# Design review: a minibinder for an AraC effector-binding domain-containing protein

The target was an AraC effector-binding domain-containing protein from Bacillales, or possibly one domain of it.

Target sequence: MNKRINKVFQVVGKKNKGLYSNLASEVPINAQGFMSRIDEIKNHLGVEVSLFEPKKGEDHKEGHYYVGVLVKGKMDEVPAGMEYIEISGEFVSTRGSMTVVSDLYTSLQKWSKEHGYHPTQESYFIEMYHPVEEGEEVEIYIPINSCIDNVTSKESQLVT

Starting binder: MSEEEFRERVAELLRILYENPGDDDALRELLDLIAENPDEAFPEIIAVIRFLYRRRREEEEEER

Computed backbone of the complex, before any changes:
Amino acid sequence: MNKRINKVFQVVGKKNKGLYSNLASEVPINAQGFMSRIDEIKNHLGVEVSLFEPKKGEDHKEGHYYVGVLVKGKMDEVPAGMEYIEISGEFVSTRGSMTVVSDLYTSLQKWSKEHGYHPTQESYFIEMYHPVEEGEEVEIYIPINSCIDNVTSKESQLVT
Amino acid sequence: MSEEEFRERVAELLRILYENPGDDDALRELLDLIAENPDEAFPEIIAVIRFLYRRRREEEEEER
């Protein structure tokens, strides 16, 4: 369930800035407005995503975020008011039911600390939303500082 | 409010709203709780609120 992964996200979305105390009210409205225009994006994959700037402490009152959709391939032209965003790097990740998203974050953060993975505040939290038969699942990506331990991955591939 | 009390109340309100998405009193209480506790809410609760708002809109469209 919890894992470390290298991944590239290709997203077309709308950038916003808002008070962290207001995001619960603001983000759903902006996400709904964005999704009403999704058919303008020719290469979209139908996977809604959000990108959130980490809150960097009590004095950090406002943050940026994107509401958007995954796309297949780089896009040179995007609809008015939107932008193409490409984020790549190392992440810790998990997926589970939307009804327990707080537990998913807590478990992932604890697991990451136990494994020596260090979150970076220089990128975005990424959430992908998946409709499933009995509701919705969220797939979470927390960016981490680059790990130099790749040299031992050959033995991991031979795990029986 | 402690982090544990916050999470317990949020979980209770979310259960109510999953069963009754049109419960405006529960939604208002949830939004107020999040606004008063932004360090505890971010980003996990934002994802759930976005989902709940979408479900409410879908129900309204079906009624038309």

Every structure and binding outcome here was predicted by computation, and none was measured.

## 1. A35V+P43Q

A35V+P43Q was predicted to bind far worse than the starting design, which remained the template for further swaps. Binder P43 had packed against target Y105 and F125, while binder A35 only grazed target S21. Polar glutamine may have suited those aromatic rings poorly, but the candidate could not be placed reliably.

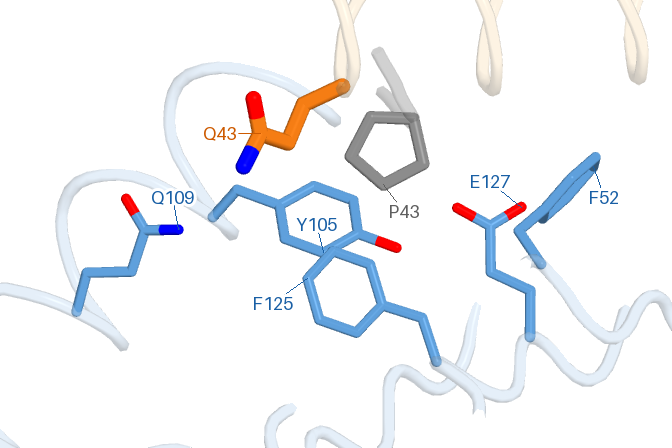
P43Q near target Y105 and F125, with the old side chain gray, the new one orange and target residues blue. Only one of the repeated predictions is pictured each time, with dashes for its possible hydrogen bonds; the description keeps to bonds found in a majority of the models.

## 2. I46K+F51R

Predicted affinity fell sharply with I46K+F51R. Binder I46 had rested on target L23, A24, V27 and F52, and binder F51 on target M98 and E136. No dependable pose emerged, plausibly because charges had entered largely nonpolar surroundings.

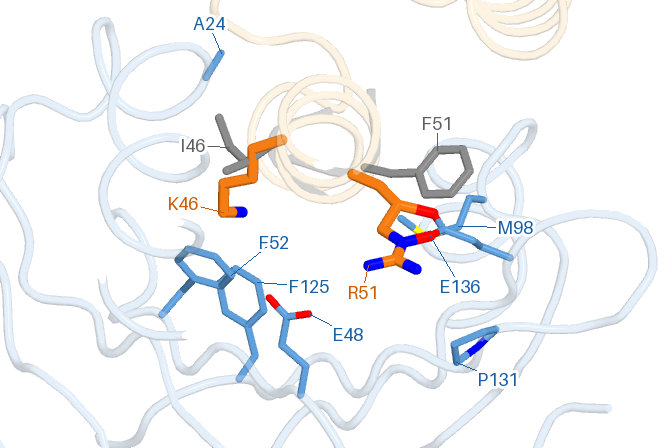
I46K+F51R near target A24, F52, M98 and E136.

## 3. Y18F+F42P

Y18F+F42P was predicted to be neutral and was not adopted. Binder F18 kept target T99, but proline at 42 gave up the ring's packing with target Y20, L23, F52, E53 and F125. The contacts did not explain why that loss was tolerated.

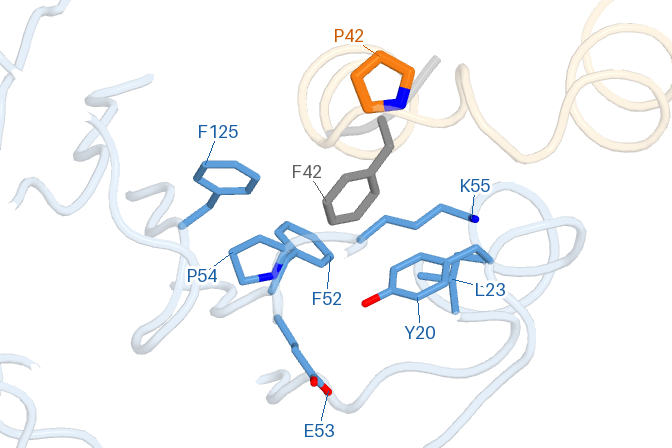
F42P beside target Y20, L23, F52 and F125.

## 4. F42I+P43W

F42I+P43W was predicted to impair binding. Binder I42 only brushed target Y20. The neighboring tryptophan took over target Y20, L23 and F52 instead of proline's partners, target Y105 and F125. Covering one aromatic patch while vacating the other may have been a poor trade.

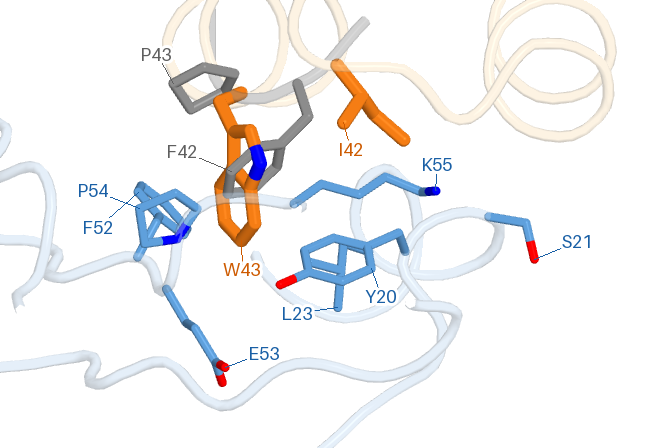
F42I+P43W beside target Y20, L23 and F52.

## 5. I34M+R50K

I34M+R50K left predicted affinity about unchanged, and the template stood. Binder M34 still met target A24. Binder K50 preserved the salt bridge to target E48, lost target A31 and hydrogen-bonded to target S50, suggesting that either positive side chain could serve.

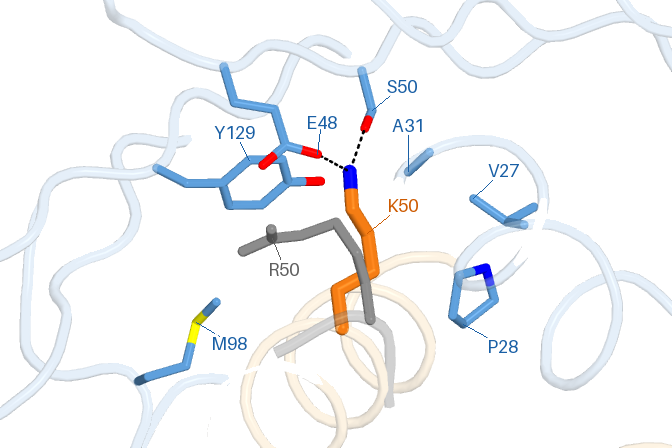
R50K among target P28, E48, S50 and Y129.

## 6. I34L+A47H

Predicted affinity decreased with I34L+A47H. Binder L34 loosened against target A24. Binder H47 hydrogen-bonded to the backbone of target M98 and packed against target M98, T99 and V101. However, the pose shifted and binder P43 lost target F125, so histidine's bulk may have displaced useful packing.

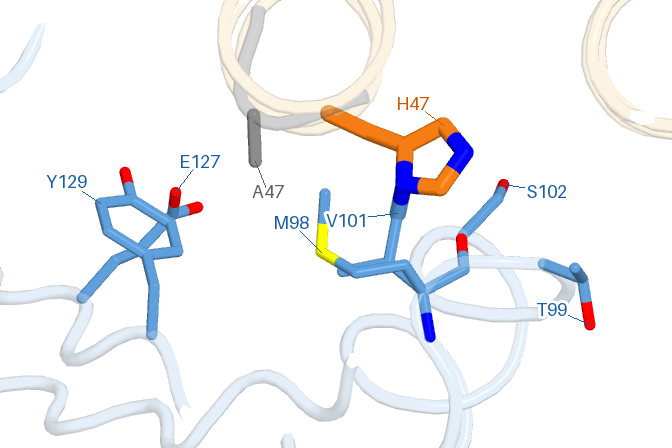
A47H near target M98, T99 and V101.

## 7. F51L+R54L

F51L+R54L was predicted to be strongly deleterious. Binder R54 had formed salt bridges with target E48 and E136, which leucine could not replace, and binder F51 had lain against target M98 and E136. Either loss could have mattered, and the candidate's placement was uncertain.

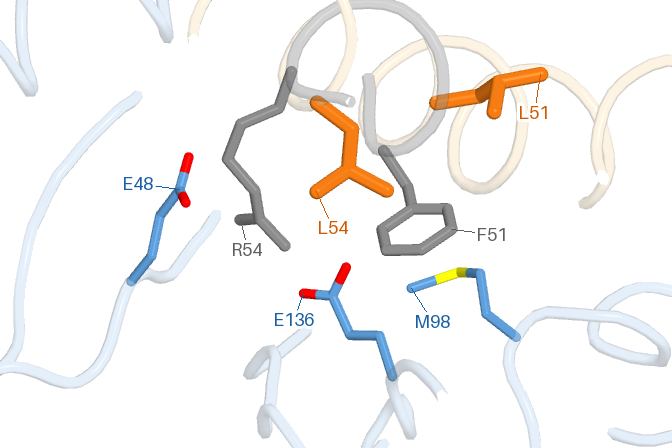
F51L+R54L laid onto the template's pose, near target E48, M98 and E136.

## 8. P43L+R54K

P43L+R54K greatly increased predicted affinity and became the template. Binder L43 kept target Y105 and F125, perhaps fitting their rings better than proline. Binder K54 touched target E136 without arginine's salt bridges. The pose shifted: binder helix 2 lost its packing with target S21 and A24, while binder Y18 gained target M98. Neither swap was tested alone, so the credit belonged to the pair.

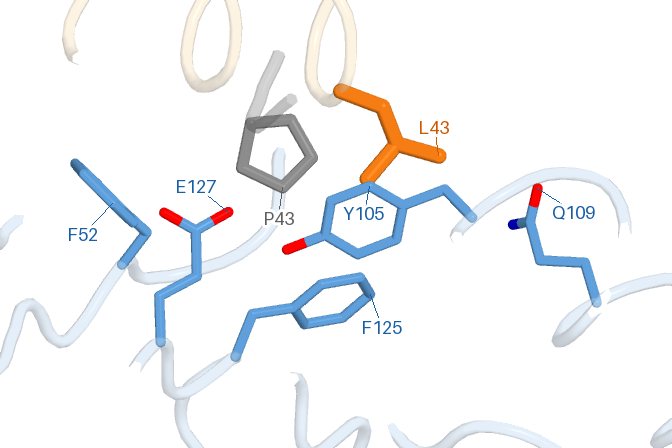
P43L beside target F52, Y105 and F125.

## 9. I46V+R56E

Against the new template, I46V+R56E was predicted to bind much worse. Binder I46 had spanned target F52 and Y105, but the shorter valine reached only the former. Binder R56 had lain along target P28 and hydrogen-bonded to target Q32, whereas glutamate hardly reached either. Both losses may have contributed.

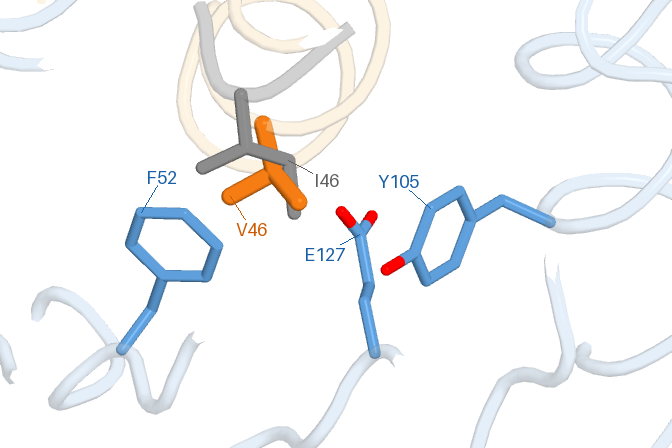
I46V near target F52, Y105 and E127.

## 10. Y18E+E60L

A large drop in predicted affinity followed Y18E+E60L. Without its ring, binder position 18 kept target T99 but lost target M98. Leucine at binder position 60 could not maintain the hydrogen bond to target Q32. Each swap thus removed a potentially useful contact.

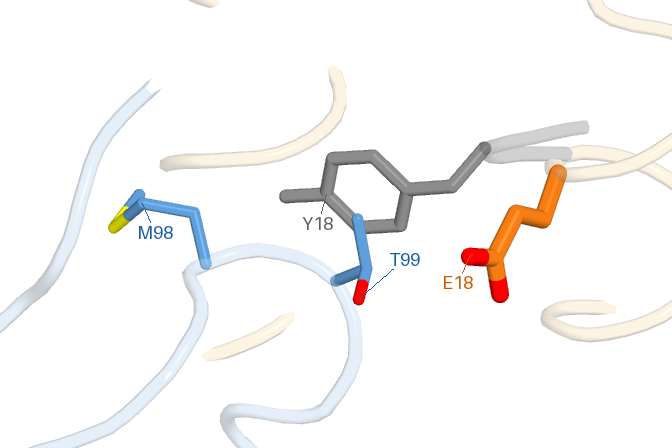
Y18E beside target M98 and T99.

## 11. F42M+A47V

F42M+A47V was predicted to impair binding severely. Binder F42 had nestled among target Y20, F52, E53, P54 and F125, where flexible methionine found no lasting hold. Binder V47 gained target M98, E127, Y129 and V138 in a shifted pose, which apparently did not compensate.

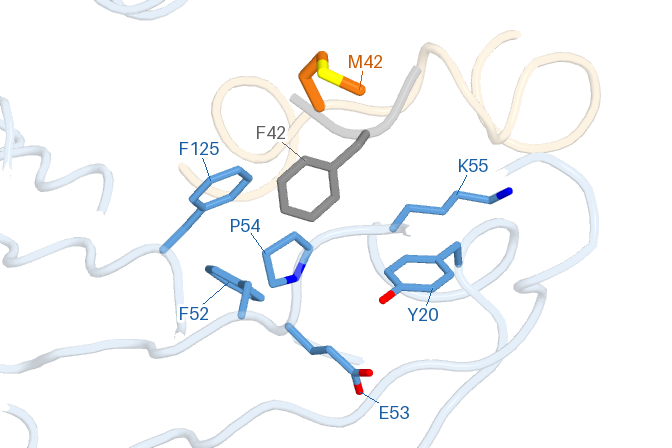
F42M near target Y20, F52, P54 and F125.

## 12. L14F+Y53R

L14F+Y53R was predicted to be highly deleterious, and no reliable pose was found. Binder L14 had only skimmed target S102. Binder Y53 had packed against target P28, A31 and Q32 and hydrogen-bonded to target E48. Losing its ring and hydroxyl seemed the likelier cause, although crowding by binder F14 remained possible.

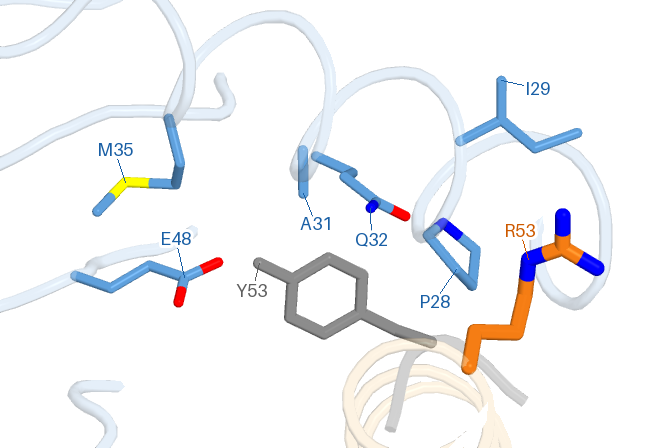
Y53R near target P28, A31, Q32 and E48.

## 13. P38K+I49V

P38K+I49V was predicted to improve binding and was carried forward as the template. Binder V49 kept target L23 and V27 but released target P28 and F52, while binder K38 stayed peripheral. Binder D39 exchanged its salt bridge to target K55 for a backbone hydrogen bond and paired with target K61. The gain may have come from this rearrangement, which could not be assigned to either swap.

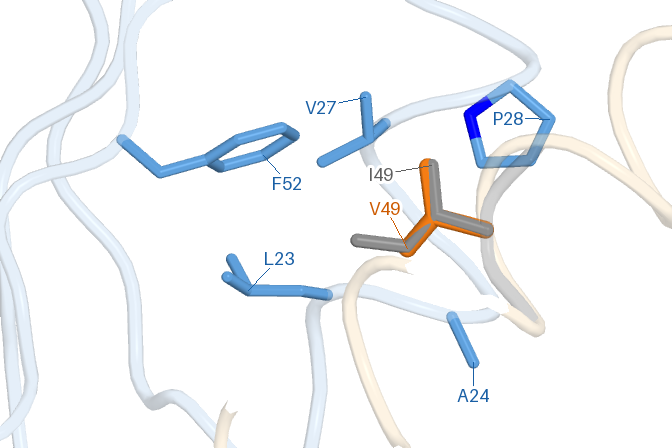
I49V beside target L23, V27, P28 and F52.

## 14. A35R+Y53D

With A35R+Y53D, predicted affinity decreased steeply, and the binder could not be confidently positioned. Binder A35 had made no consistent contact. Aspartate at 53 removed the ring and would have brought negative charge near target E48, again suggesting that the tyrosine mattered.

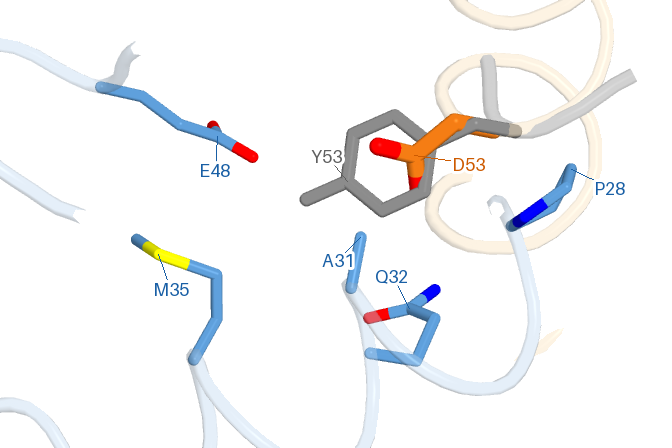
Y53D near target P28, Q32 and E48.

## 15. L14S+F42Y

The L14S+F42Y candidate was predicted to bind far worse. Binder Y42 hydrogen-bonded to the backbone of target E53 but lost target F52, P54 and F125 as the pose shifted. Satisfying the hydroxyl may have drawn the ring away. Binder S14, clear of the target, could also have weakened the binder's own packing.

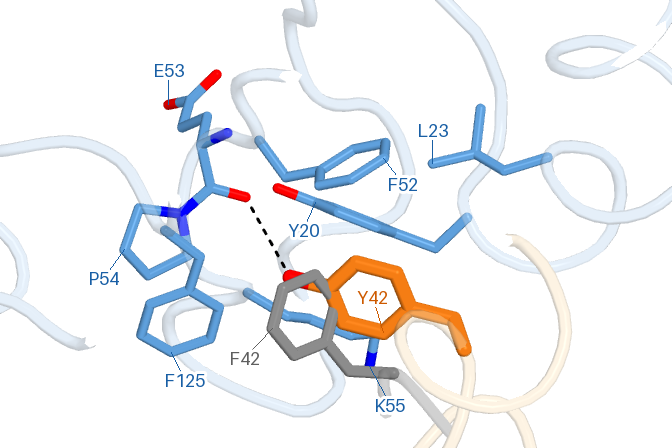
F42Y near target Y20, F52, E53 and K55.

## 16. F42D+E60L

F42D+E60L was predicted to impair binding greatly and gave no trustworthy pose. Aspartate offered a small, charged group where binder F42 had met the target's aromatic rings. Binder L60 also lacked a side chain able to hydrogen-bond to target Q32, so the cause may have been shared.

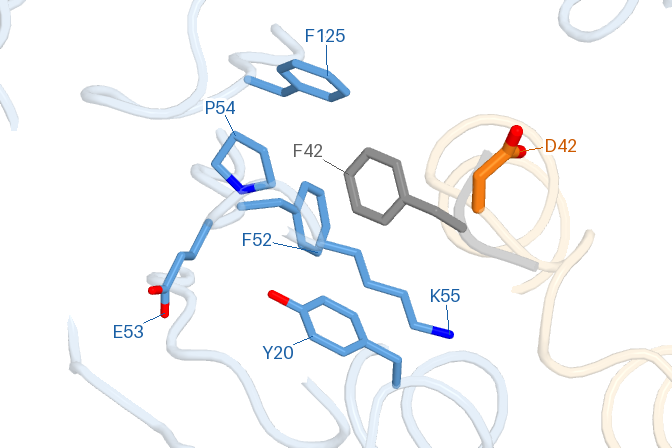
F42D near target Y20, F52 and F125.

## 17. E44D+I46V

E44D+I46V lowered predicted affinity markedly. In a different pose, binder V46 met target L23, A24 and V27 instead of target F52 and Y105. Binder D44 gained packing and a hydrogen bond to target S102, but these apparently belonged to a less favorable arrangement.

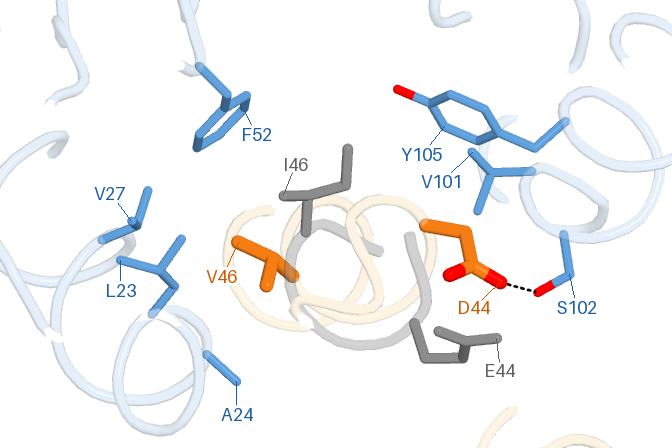
E44D+I46V near target L23, V27, S102 and Y105.

## 18. I46V+F51Y

I46V+F51Y was predicted to be deleterious. Binder Y51 engaged target M98, G135 and E136, where phenylalanine had no longer held a contact. As the pose shifted, binder V46 kept target F52 but moved toward target L23, A24 and V27. Its loss of target Y105 recurred in every valine-46 candidate, making it a plausible common cause.

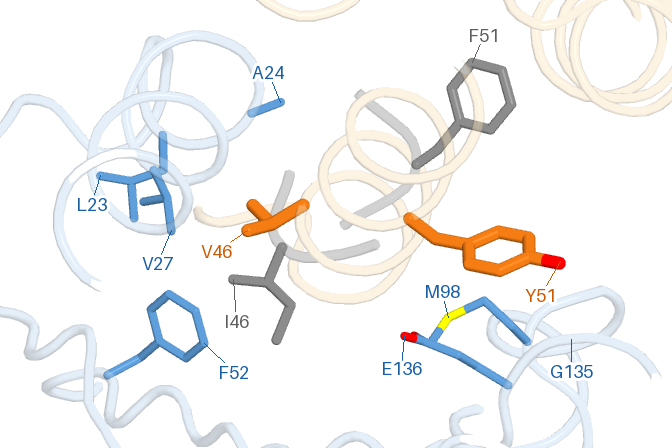
I46V+F51Y near target L23, F52, M98 and E136.

## 19. E40K+L43V

E40K+L43V was predicted to bind much worse. The lysine removed a like-charge approach between binder E40 and target E58, and binder V43 still met target Y105 and F125. The contacts left the decline unexplained, though valine may have packed less fully.

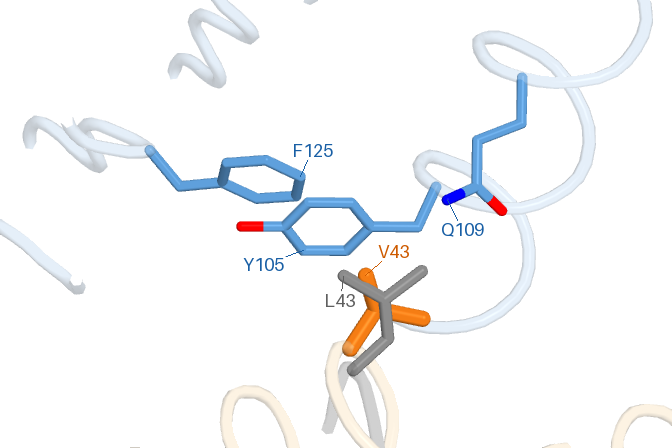
L43V beside target Y105, Q109 and F125.

## What the predictions favored

Candidate 13 was the best overall. It carried P38K+P43L+I49V+R54K, had a confidently modeled interface and was predicted to bind far better than the start.

Final binder: MSEEEFRERVAELLRILYENPGDDDALRELLDLIAENKDEAFLEIIAVVRFLYKRRREEEEEER

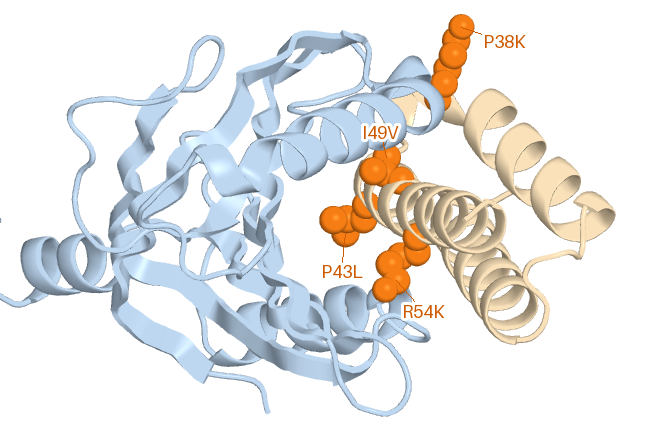
The final complex, with the target pale blue, the binder pale orange and the side chains of P38K+P43L+I49V+R54K as orange spheres.

Because swaps came in pairs, preferences at single positions remained inferences. Binder helix 3 carried most of the interface. The predictions favored phenylalanine at 42, leucine at 43 and isoleucine at 46 against the aromatic surface of target Y20, F52, Y105 and F125. At 49, the smaller valine sufficed against target L23 and V27.

Farther along the helix, the favored design placed tyrosine at 53 against target P28 and E48. Positive binder residues R50, K54 and R57 met the acidic patch of target E48 and E136, and binder R56 and E60 hydrogen-bonded to target Q32. From the other helices, binder Y18 covered target M98 and T99, and binder D39 engaged target K55 and K61.

The predictions argued against charge at binder positions 42, 46 and 53, shortening 43 or 46 to valine, enlarging A47, and removing the charge at 54. Replacing binder F42 was tolerated only with proline, in the starting template. Added contacts often accompanied lower predicted affinity when the existing aromatic packing was lost.